# Mutating a nanobody against an ImmA/IrrE family metallo-endopeptidase

The target, from an unclassified Schaalia and possibly one domain of the enzyme: MKLHEVEDAIAAHGVDIIETEYVADGIWGCYMKPMRLILVRHGLTHAARTATLLHELEHVKNGDEGHQSPRAEARINRRVARTLIAPDDWAAATRAHMQPTVEGLAVELDVPVWVVVAYVESLSLFM

The starting nanobody: QVQLQESGGGLVQAGGSLRLSCAASGNISSIDLMGWYRQAPGKEREFVAAIDSGGNATYADSVKGRFTISRDNAKNTVYLQMNSLKPEDTAVYYCASIYNNYWGQGTQVTVSS

Predicted starting complex, target first:
């Protein structure tokens, strides 16, 4: 999905997006359901912003409010990763490297590191 | 325990200006994200503007270029300067402490054509 498509989907749910430097430490974004807002960290790369907003859009679709379990968050992250990484692109990227690292694959695939990690996790769940 | 009190609403002709104030009292965090929402009759409350403690502001598309949010941290007060007002800006305007989910009681803004 392209960034503008994610932004359009969020708007279709009646949710506004604001950028701030004052998102919680270590967090790139959050969905504040009572305020109908997604907060996103200012200064994210195009790739990081796309992945962050797609993650928050899953919370919007679920109607989530407040803390979600680590299992629920991980499920969302795997869905985001499967949306952002096509299987053919994954196969090409892993073949392009003698010993691929998560960081190297993230650069090659133009996604945040956490997306690569979630993609790998989603593959193991098919076993 | 935070109380938010809006003031500055009223009746104004289209093209006119109003300045809303929101005074915060109690234990409010200096890092809090402060905002304005509005609710027109028969409609859902909608986002208007927000400002973080560093002064970075965000606006709804419908008000960009006409409204300016500002804050005075020493007075714990947030302002909304509303210029070039239109009849569709008619609403009750609410101040919000976004991180704490506190709301003011609202101030009526009515823009006549």
């Amino acid at each position: 999905m392209k960034l503008h498509e994610v932004e359009d989907a969020i708007a279709a749910h009646g949710v506004d997006i604001i950028e701030t430097e004052y998102v919680a430490d270590g967090i790139w974004g959050c969905y504040m359901k009572p305020m109908r807002l997604i907060l996103v960290r200012h200064g994210l790369t195009h790739a990081a912003r796309t992945a962050t907003l797609l993650h928050e859009l899953e919370h919007v679709k679920n109607g989530d409010e407040g803390h979600q379990s680590p299992r629920a968050e991980a499920r969302i992250n795997r869905r985001v990763a499967r949306t952002l990484i096509a299987p053919d692109d994954w196969a090409a990227a892993t073949r392009a490297h003698m010993q691929p690292t998560v960081e190297g694959l993230a650069v090659e695939l133009d996604v945040p590191v956490w997306v690569v990690v979630a993609y790998v996790e989603s593959l193991s769940l098919f076993m | 325990q935070v109380q938010l009190q809006e003031s500055g609403g009223g009746l104004v002709q289209a093209g006119g200006s109003l300045r809303l104030s929101c005074a915060a009292s109690g234990n409010i965090s200096s890092i809090d994200l402060m905002g304005w929402y509005r609710q027109a009759p028969g409609k859902e409350r909608e986002f208007v503007a927000a400002i973080d403690s560093g002064g970075n502001a965000t606006y709804a598309d419908s008000v960009k270029g006409r409204f300016t949010i500002s804050r005075d941290n020493a007075k714990n007060t947030v302002y909304l300067q509303m210029n070039s007002l239109k009849p569709e800006d008619t609403a009750v305007y609410y101040c919000a402490s976004i991180y704490n989910n506190y709301w003011g009681q609202g101030t009526q803004v009515t823009v006549s054509s």

Residues are numbered sequentially along each chain, not by an antibody scheme. The site centres on the target's strand residues Asp16 to Thr20, Leu37 and Leu39, flanked by Tyr22 in a loop and Pro34 and Met35 in a helix. The binder covers it with all three CDRs and part of its framework.

The structures and binding effects here, however plausible, are computed rather than measured. Each mutant is made from, and compared with, the best design so far, called the reference.

## CDR1 and CDR2 around the target's Tyr22

Would dropping D32K from the panel mean missing a better binder? Yes, it is predicted to bind better. Asp32 in CDR1 has no steady contact, whereas lysine lies against the target's Tyr22, and the binder's Ser53 gains a hydrogen bond to the same residue. Lysine's long hydrocarbon stem probably suits the aromatic ring. D32K joins the reference.

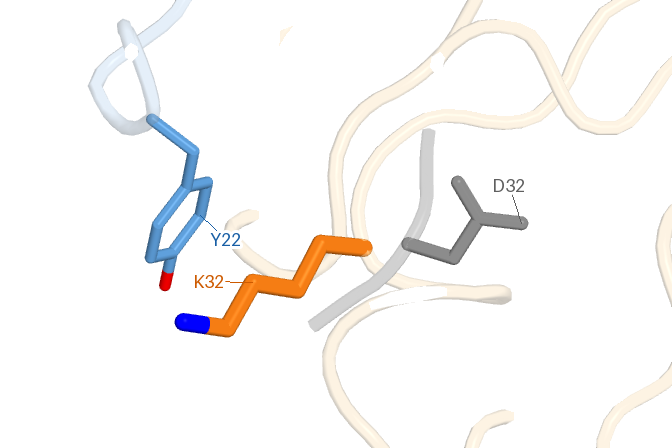
D32K beside the target's Tyr22, with the old side chain gray, the new one orange and target residues blue. Throughout, dashed lines are the polar contacts of just the one model drawn; the text counts only contacts that most of the models share.

Is the CDR2 pair D52Y and G54D harmful or helpful to the complex? Very harmful, by prediction. In the reference, Asp52 hydrogen-bonds to the target's Thr20 and Glu21 backbone and rests against Thr20 and Tyr22, while Gly54 only grazes Tyr22. The mutant has no reliable docking position and is discarded. This comparison alone cannot say which mutation is responsible.

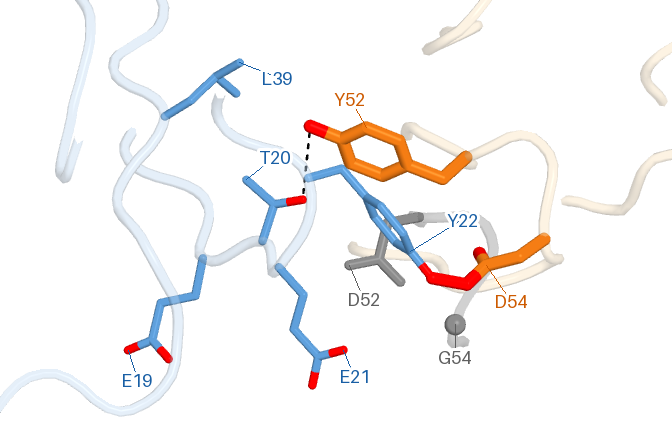
D52Y and G54D with the target's Glu19 to Tyr22 and Leu39.

Suppose G54D is introduced alone. What happens to binding? Probably little changes, and the reference stands. The aspartate touches and hydrogen-bonds to the target's Tyr22 for no net gain, perhaps because it must shed water to do so. This points to D52Y as the trouble in the pair.

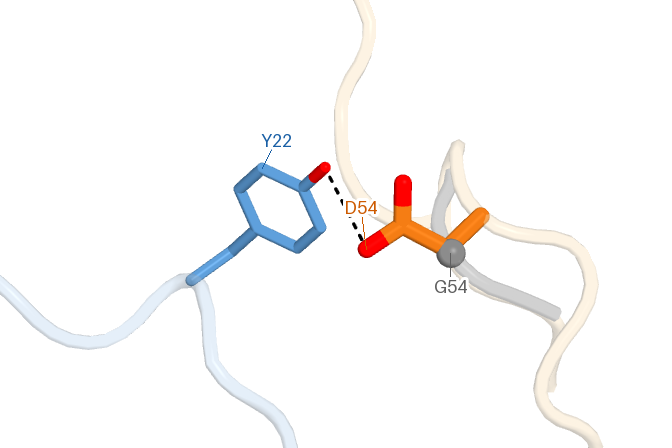
G54D beside the target's Tyr22.

Is D52L a gain-of-affinity mutation? No, predicted affinity falls sharply. Leucine branches as aspartate does, but cannot hydrogen-bond through its side chain to the target's Thr20 or Glu21 backbone, which may be why no convincing complex emerges. Asp52 stays.

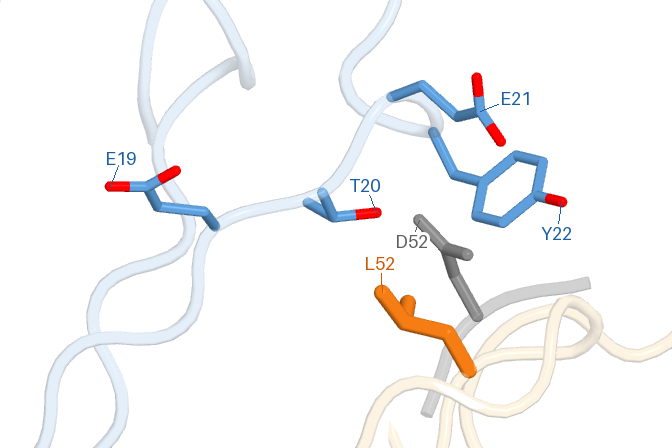
D52L with the target's Glu19 to Tyr22.

## CDR3 by the target's helix, CDR2 by its loop

Is there any binding benefit from A96Q? None; it is a large predicted liability. Ala96, at the base of CDR3, just brushes the target's Met35, and with glutamine the binder's placement becomes uncertain. There may be too little room for a longer, polar side chain, so alanine is kept.

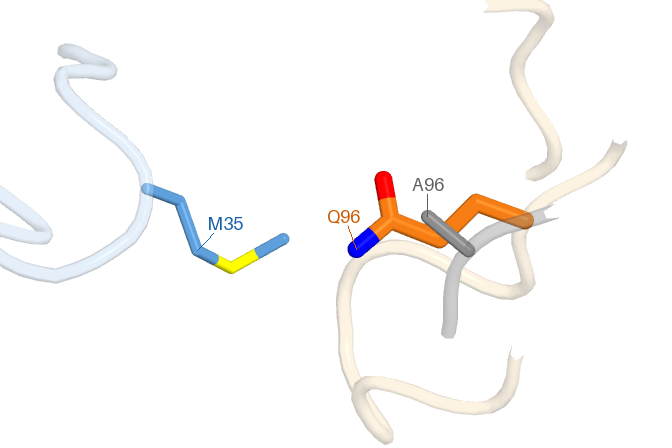
A96Q beside the target's Met35.

Does D52G raise, lower or preserve binding? It greatly lowers predicted binding and is rejected. Glycine removes the side chain that meets the target's Thr20 and Tyr22, and no dependable arrangement remains. Since glycine adds no bulk, crowding cannot be the whole explanation at this position.

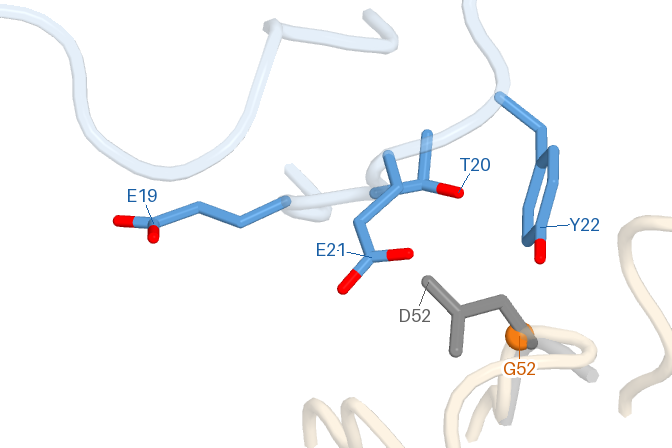
D52G laid onto the earlier design's pose, with the target's Glu19 to Tyr22.

Would leaving out K32L with D52Y cost us a better binder? No, the pair is expected to bind far worse and is set aside. It replaces both the lysine on the target's Tyr22 and the aspartate bonded to Thr20, and the binder has no clear placement. D52Y is already suspect, so little can be inferred about Leu32.

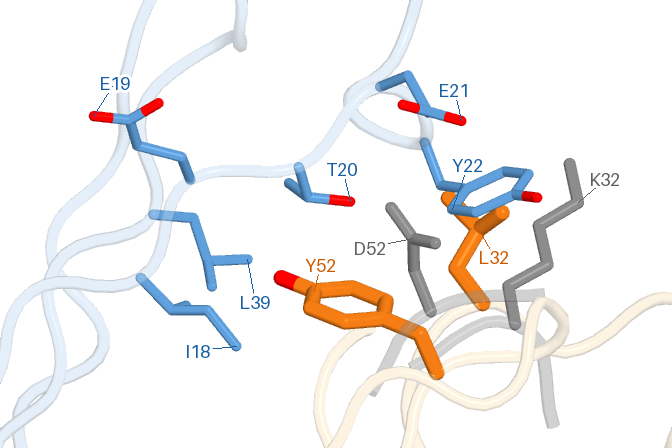
K32L and D52Y with the target's Ile18 to Tyr22 and Leu39.

Does D52S help or harm the complex? The model has it doing severe harm, with no trustworthy docking. Serine can form hydrogen bonds, but it is shorter and uncharged, and apparently cannot reproduce aspartate's hold on the target's Thr20 and Glu21 backbone. The reference is unchanged.

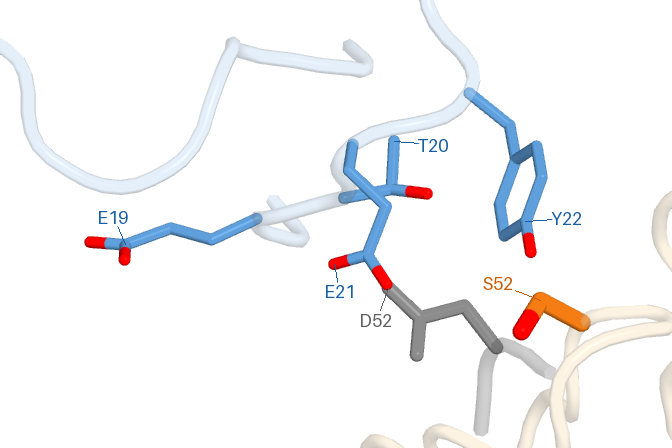
D52S with the target's Glu19 to Tyr22.

Suppose the binder carries N101G. What becomes of binding? It would probably weaken. Asn101 in CDR3 sits against the target's Pro34 and Met35, while glycine keeps only a faint touch on Met35. The helix seems to reward being covered, even by a polar side chain, and glycine may also loosen the loop. Asn101 remains.

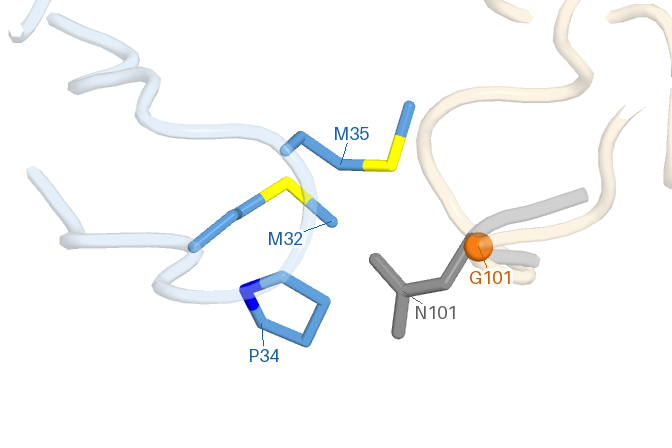
N101G with the target's Met32, Pro34 and Met35.

Does D52E with S53R gain affinity? No, predicted affinity is about the same, and neither mutation is adopted. Glutamate keeps the hydrogen bond to the target's Thr20 and the contact with Tyr22, but loses the backbone bond to Glu21 and comes near that residue's like charge. Arg53 touches Tyr22 without serine's hydrogen bond, and the binder's Arg45 loses a backbone bond to the target's Arg36. The separate effects are unknown, but the result suggests that a carboxylate is what position 52 needs.

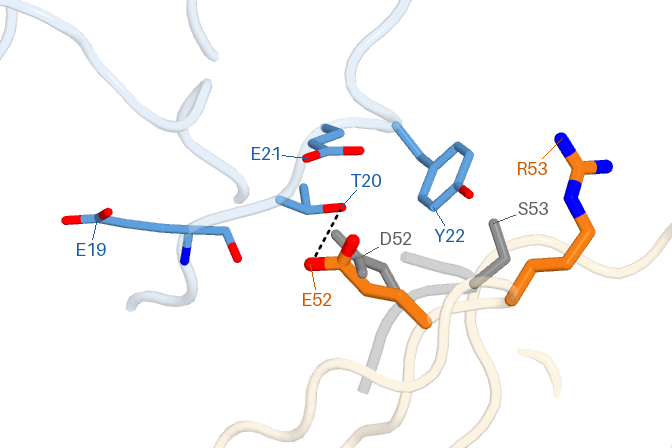
D52E and S53R with the target's Glu19 to Tyr22.

Does binding benefit from Y99S? No, it is predicted to suffer. Tyr99 in CDR3 hydrogen-bonds to the backbone of the target's Tyr22 and lies against Tyr22, Met32 and Leu39. Serine scarcely reaches Met32 and probably leaves this nonpolar patch uncovered. The mutation is not kept.

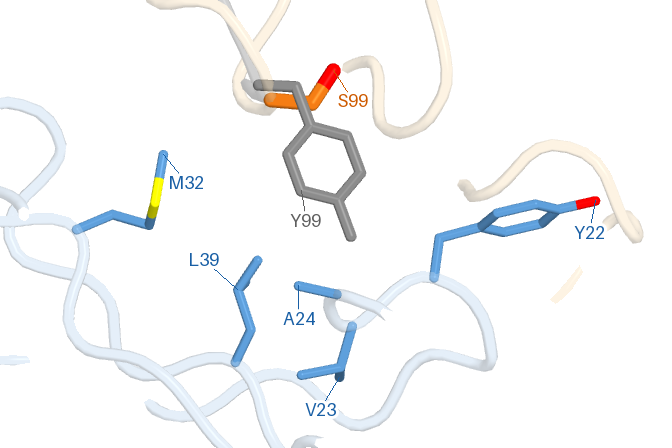
Y99S with the target's Tyr22 to Ala24, Met32 and Leu39.

Is binding raised, lowered or preserved by S53I? Raised, according to the prediction. Isoleucine gives up serine's hydrogen bond to the target's Tyr22 but keeps the contact, suggesting that nonpolar packing on the ring is worth more here. Elsewhere, the binder's Trp103 gains contact with the target's Pro34, and the binder's Leu33 loses contact with the target's Ile18. S53I joins D32K in the reference.

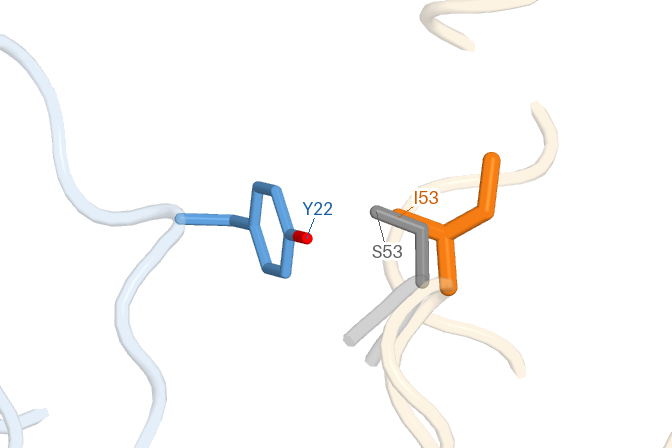
S53I beside the target's Tyr22.

## The target's strands and the neighbouring loops

If I98K is dropped from the panel, is a better binder missed? No, computed binding declines steeply, so it can go. Ile98 in CDR3 rests on the target's Leu37. Lysine would bring a charge to this greasy surface, a likely reason why the mutant finds no credible fit.

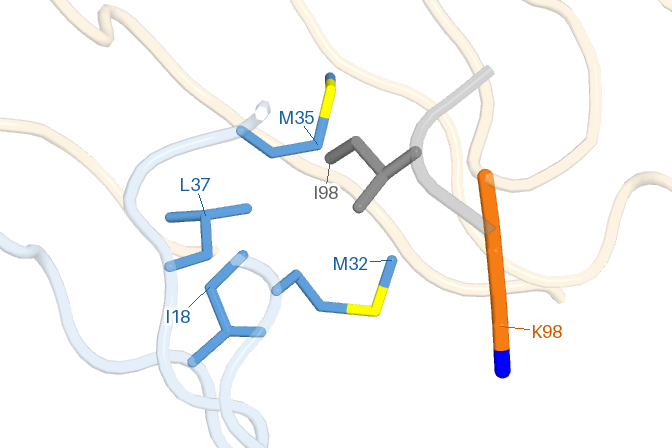
I98K laid onto the earlier design's pose, with the target's Ile18, Met32, Met35 and Leu37.

Is G54W helpful or harmful? Harmful in the model, so Gly54 stays. Tryptophan reaches the target's Glu21 and Tyr22, the binder's Tyr99 gains contact with that tyrosine, and the binder's Glu44 gains a salt bridge to the target's Arg36. However, the binder's Asp52 loses both its bond to Thr20 and its contact with Tyr22. Aspartate was tolerated at position 54, so the large ring probably displaces a more valuable neighbour.

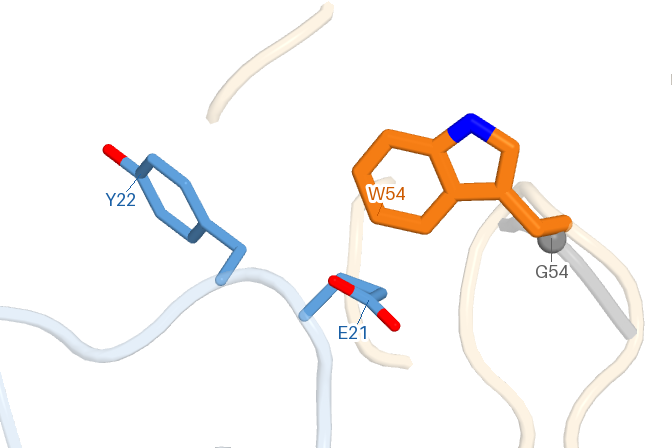
G54W with the target's Glu21 and Tyr22.

Suppose D52N and Y99I are introduced together. How does binding respond? It would probably weaken drastically, and both are discarded. In this reference Asp52 bonds to the target's Thr20, while Tyr99 only skims the target's Met32; the mutant cannot be placed with confidence. Losing the carboxylate fits the earlier pattern, but Y99I may share the blame.

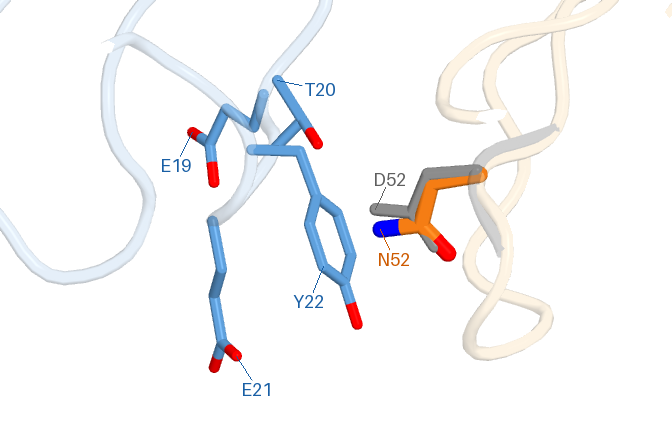
D52N laid onto the earlier design's pose, with the target's Glu19 to Tyr22.

Is L33Y a gain-of-affinity mutation? No, it is predicted to reduce affinity greatly. Leu33 in CDR1 sits on the target's Leu39. Tyrosine instead hydrogen-bonds to the target's Asp16 and meets Ile18, Met35 and Leu37, but with the whole binder docked differently. The ring may not fit the original arrangement, and leucine is retained.

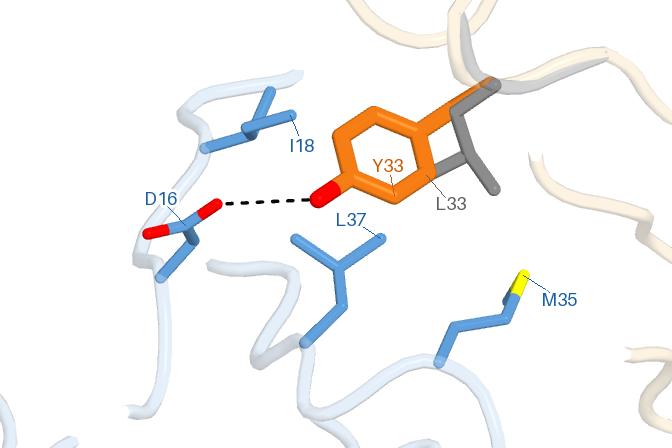
L33Y with the old binder laid onto the new pose, and the target's Asp16, Ile18, Met35 and Leu37.

Is there any benefit from L33F? No, it is a predicted liability, though a smaller one than tyrosine. Phenylalanine keeps the target's Leu39 and adds Ile18 and Thr20. The binder's Glu44 gains its salt bridge to the target's Arg36, but the binder's Trp103 loses the target's Pro34. Both aromatics may be too bulky here, so Leu33 stays.

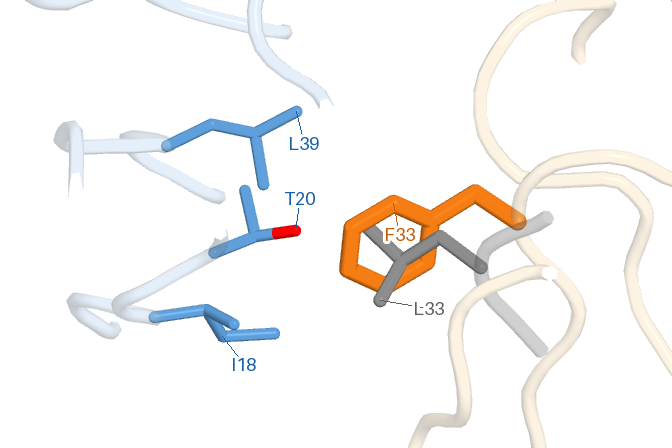
L33F with the target's Ile18, Thr20 and Leu39.

Does I53R raise, lower or preserve binding? It lowers computed binding by a large margin and is not kept. Arginine still touches the target's Tyr22. The binder's Tyr99 and Glu44 gain contacts with the target's Tyr22 and Arg36 respectively, while the binder's Trp103 loses the target's Pro34. These shifts do not explain so large a loss. Arginine was tolerated earlier, but alongside Glu52 and in comparison with serine.

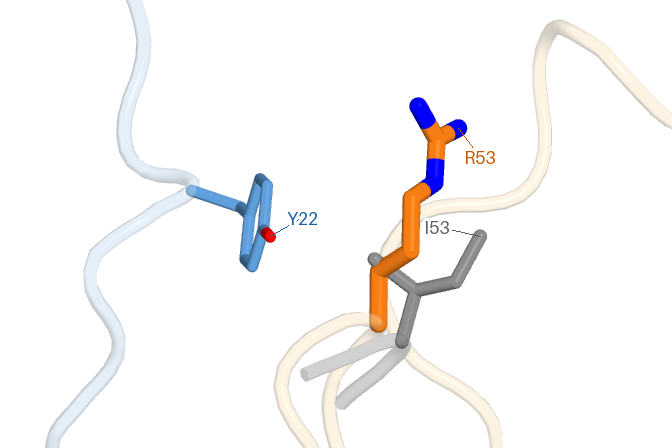
I53R beside the target's Tyr22.

Would dropping N56R with Y99L mean missing a better binder? Yes, the pair is predicted to bind better and becomes the reference. Asn56 in CDR2 has no steady contact, whereas the longer arginine touches and hydrogen-bonds to the target's His42. Tyr99 only skims the target's Met32, and leucine lightly touches Tyr22, Met32 and Leu39, plausibly covering the patch that serine could not. Neither mutation is tested alone, so the credit cannot be divided.

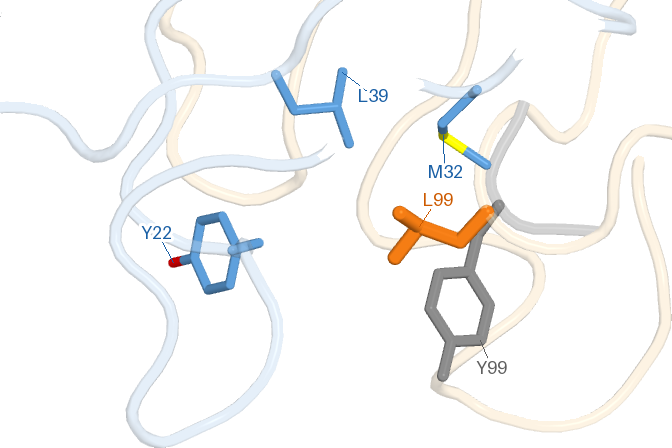
Y99L with the target's Tyr22, Met32 and Leu39.

## The whole interface

The best design carries D32K, S53I, N56R and Y99L: QVQLQESGGGLVQAGGSLRLSCAASGNISSIKLMGWYRQAPGKEREFVAAIDIGGRATYADSVKGRFTISRDNAKNTVYLQMNSLKPEDTAVYYCASILNNYWGQGTQVTVSS

It is predicted to bind far better than the starting nanobody, with moderate confidence in the modelled interface.

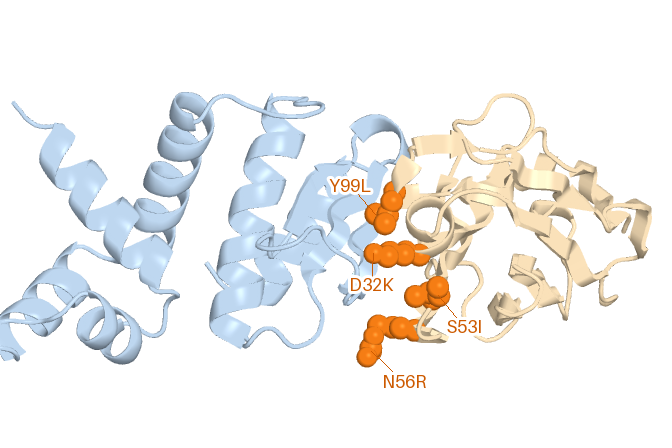
The final complex, with the target pale blue, the binder pale orange and side chains that differ from the start as orange spheres.

The predictions favor a carboxylate at binder position 52, bonded to the target's Thr20. Aspartate serves, and glutamate is tolerated at least alongside Arg53. Around it, they favor Lys32 and Ile53 against the target's Tyr22, and no large ring at position 54. Arg56, reaching the target's His42, and Leu99 are favored as a pair.

On the target's strands, the predictions prefer medium aliphatic side chains: the binder's Leu33 on Leu39 and its Ile98 on Leu37. Near the helix, they favor a small residue at 96 and a side chain at 101 that covers the target's Pro34. The framework completes the interface, though it is never mutated: Tyr37 and Trp103 meet the target's Met35, Phe47 covers its Asp16, Ile18 and Leu37, and Glu44 pairs with its Arg36.

The modelled results argue against losing the acid at 52, aromatics at 33, glutamine at 96, lysine at 98, arginine in place of Ile53, and trimming 99 to serine or 101 to glycine. They also favor preserving the existing fit over simply adding contacts, since several mutants touch more of the target yet fare worse.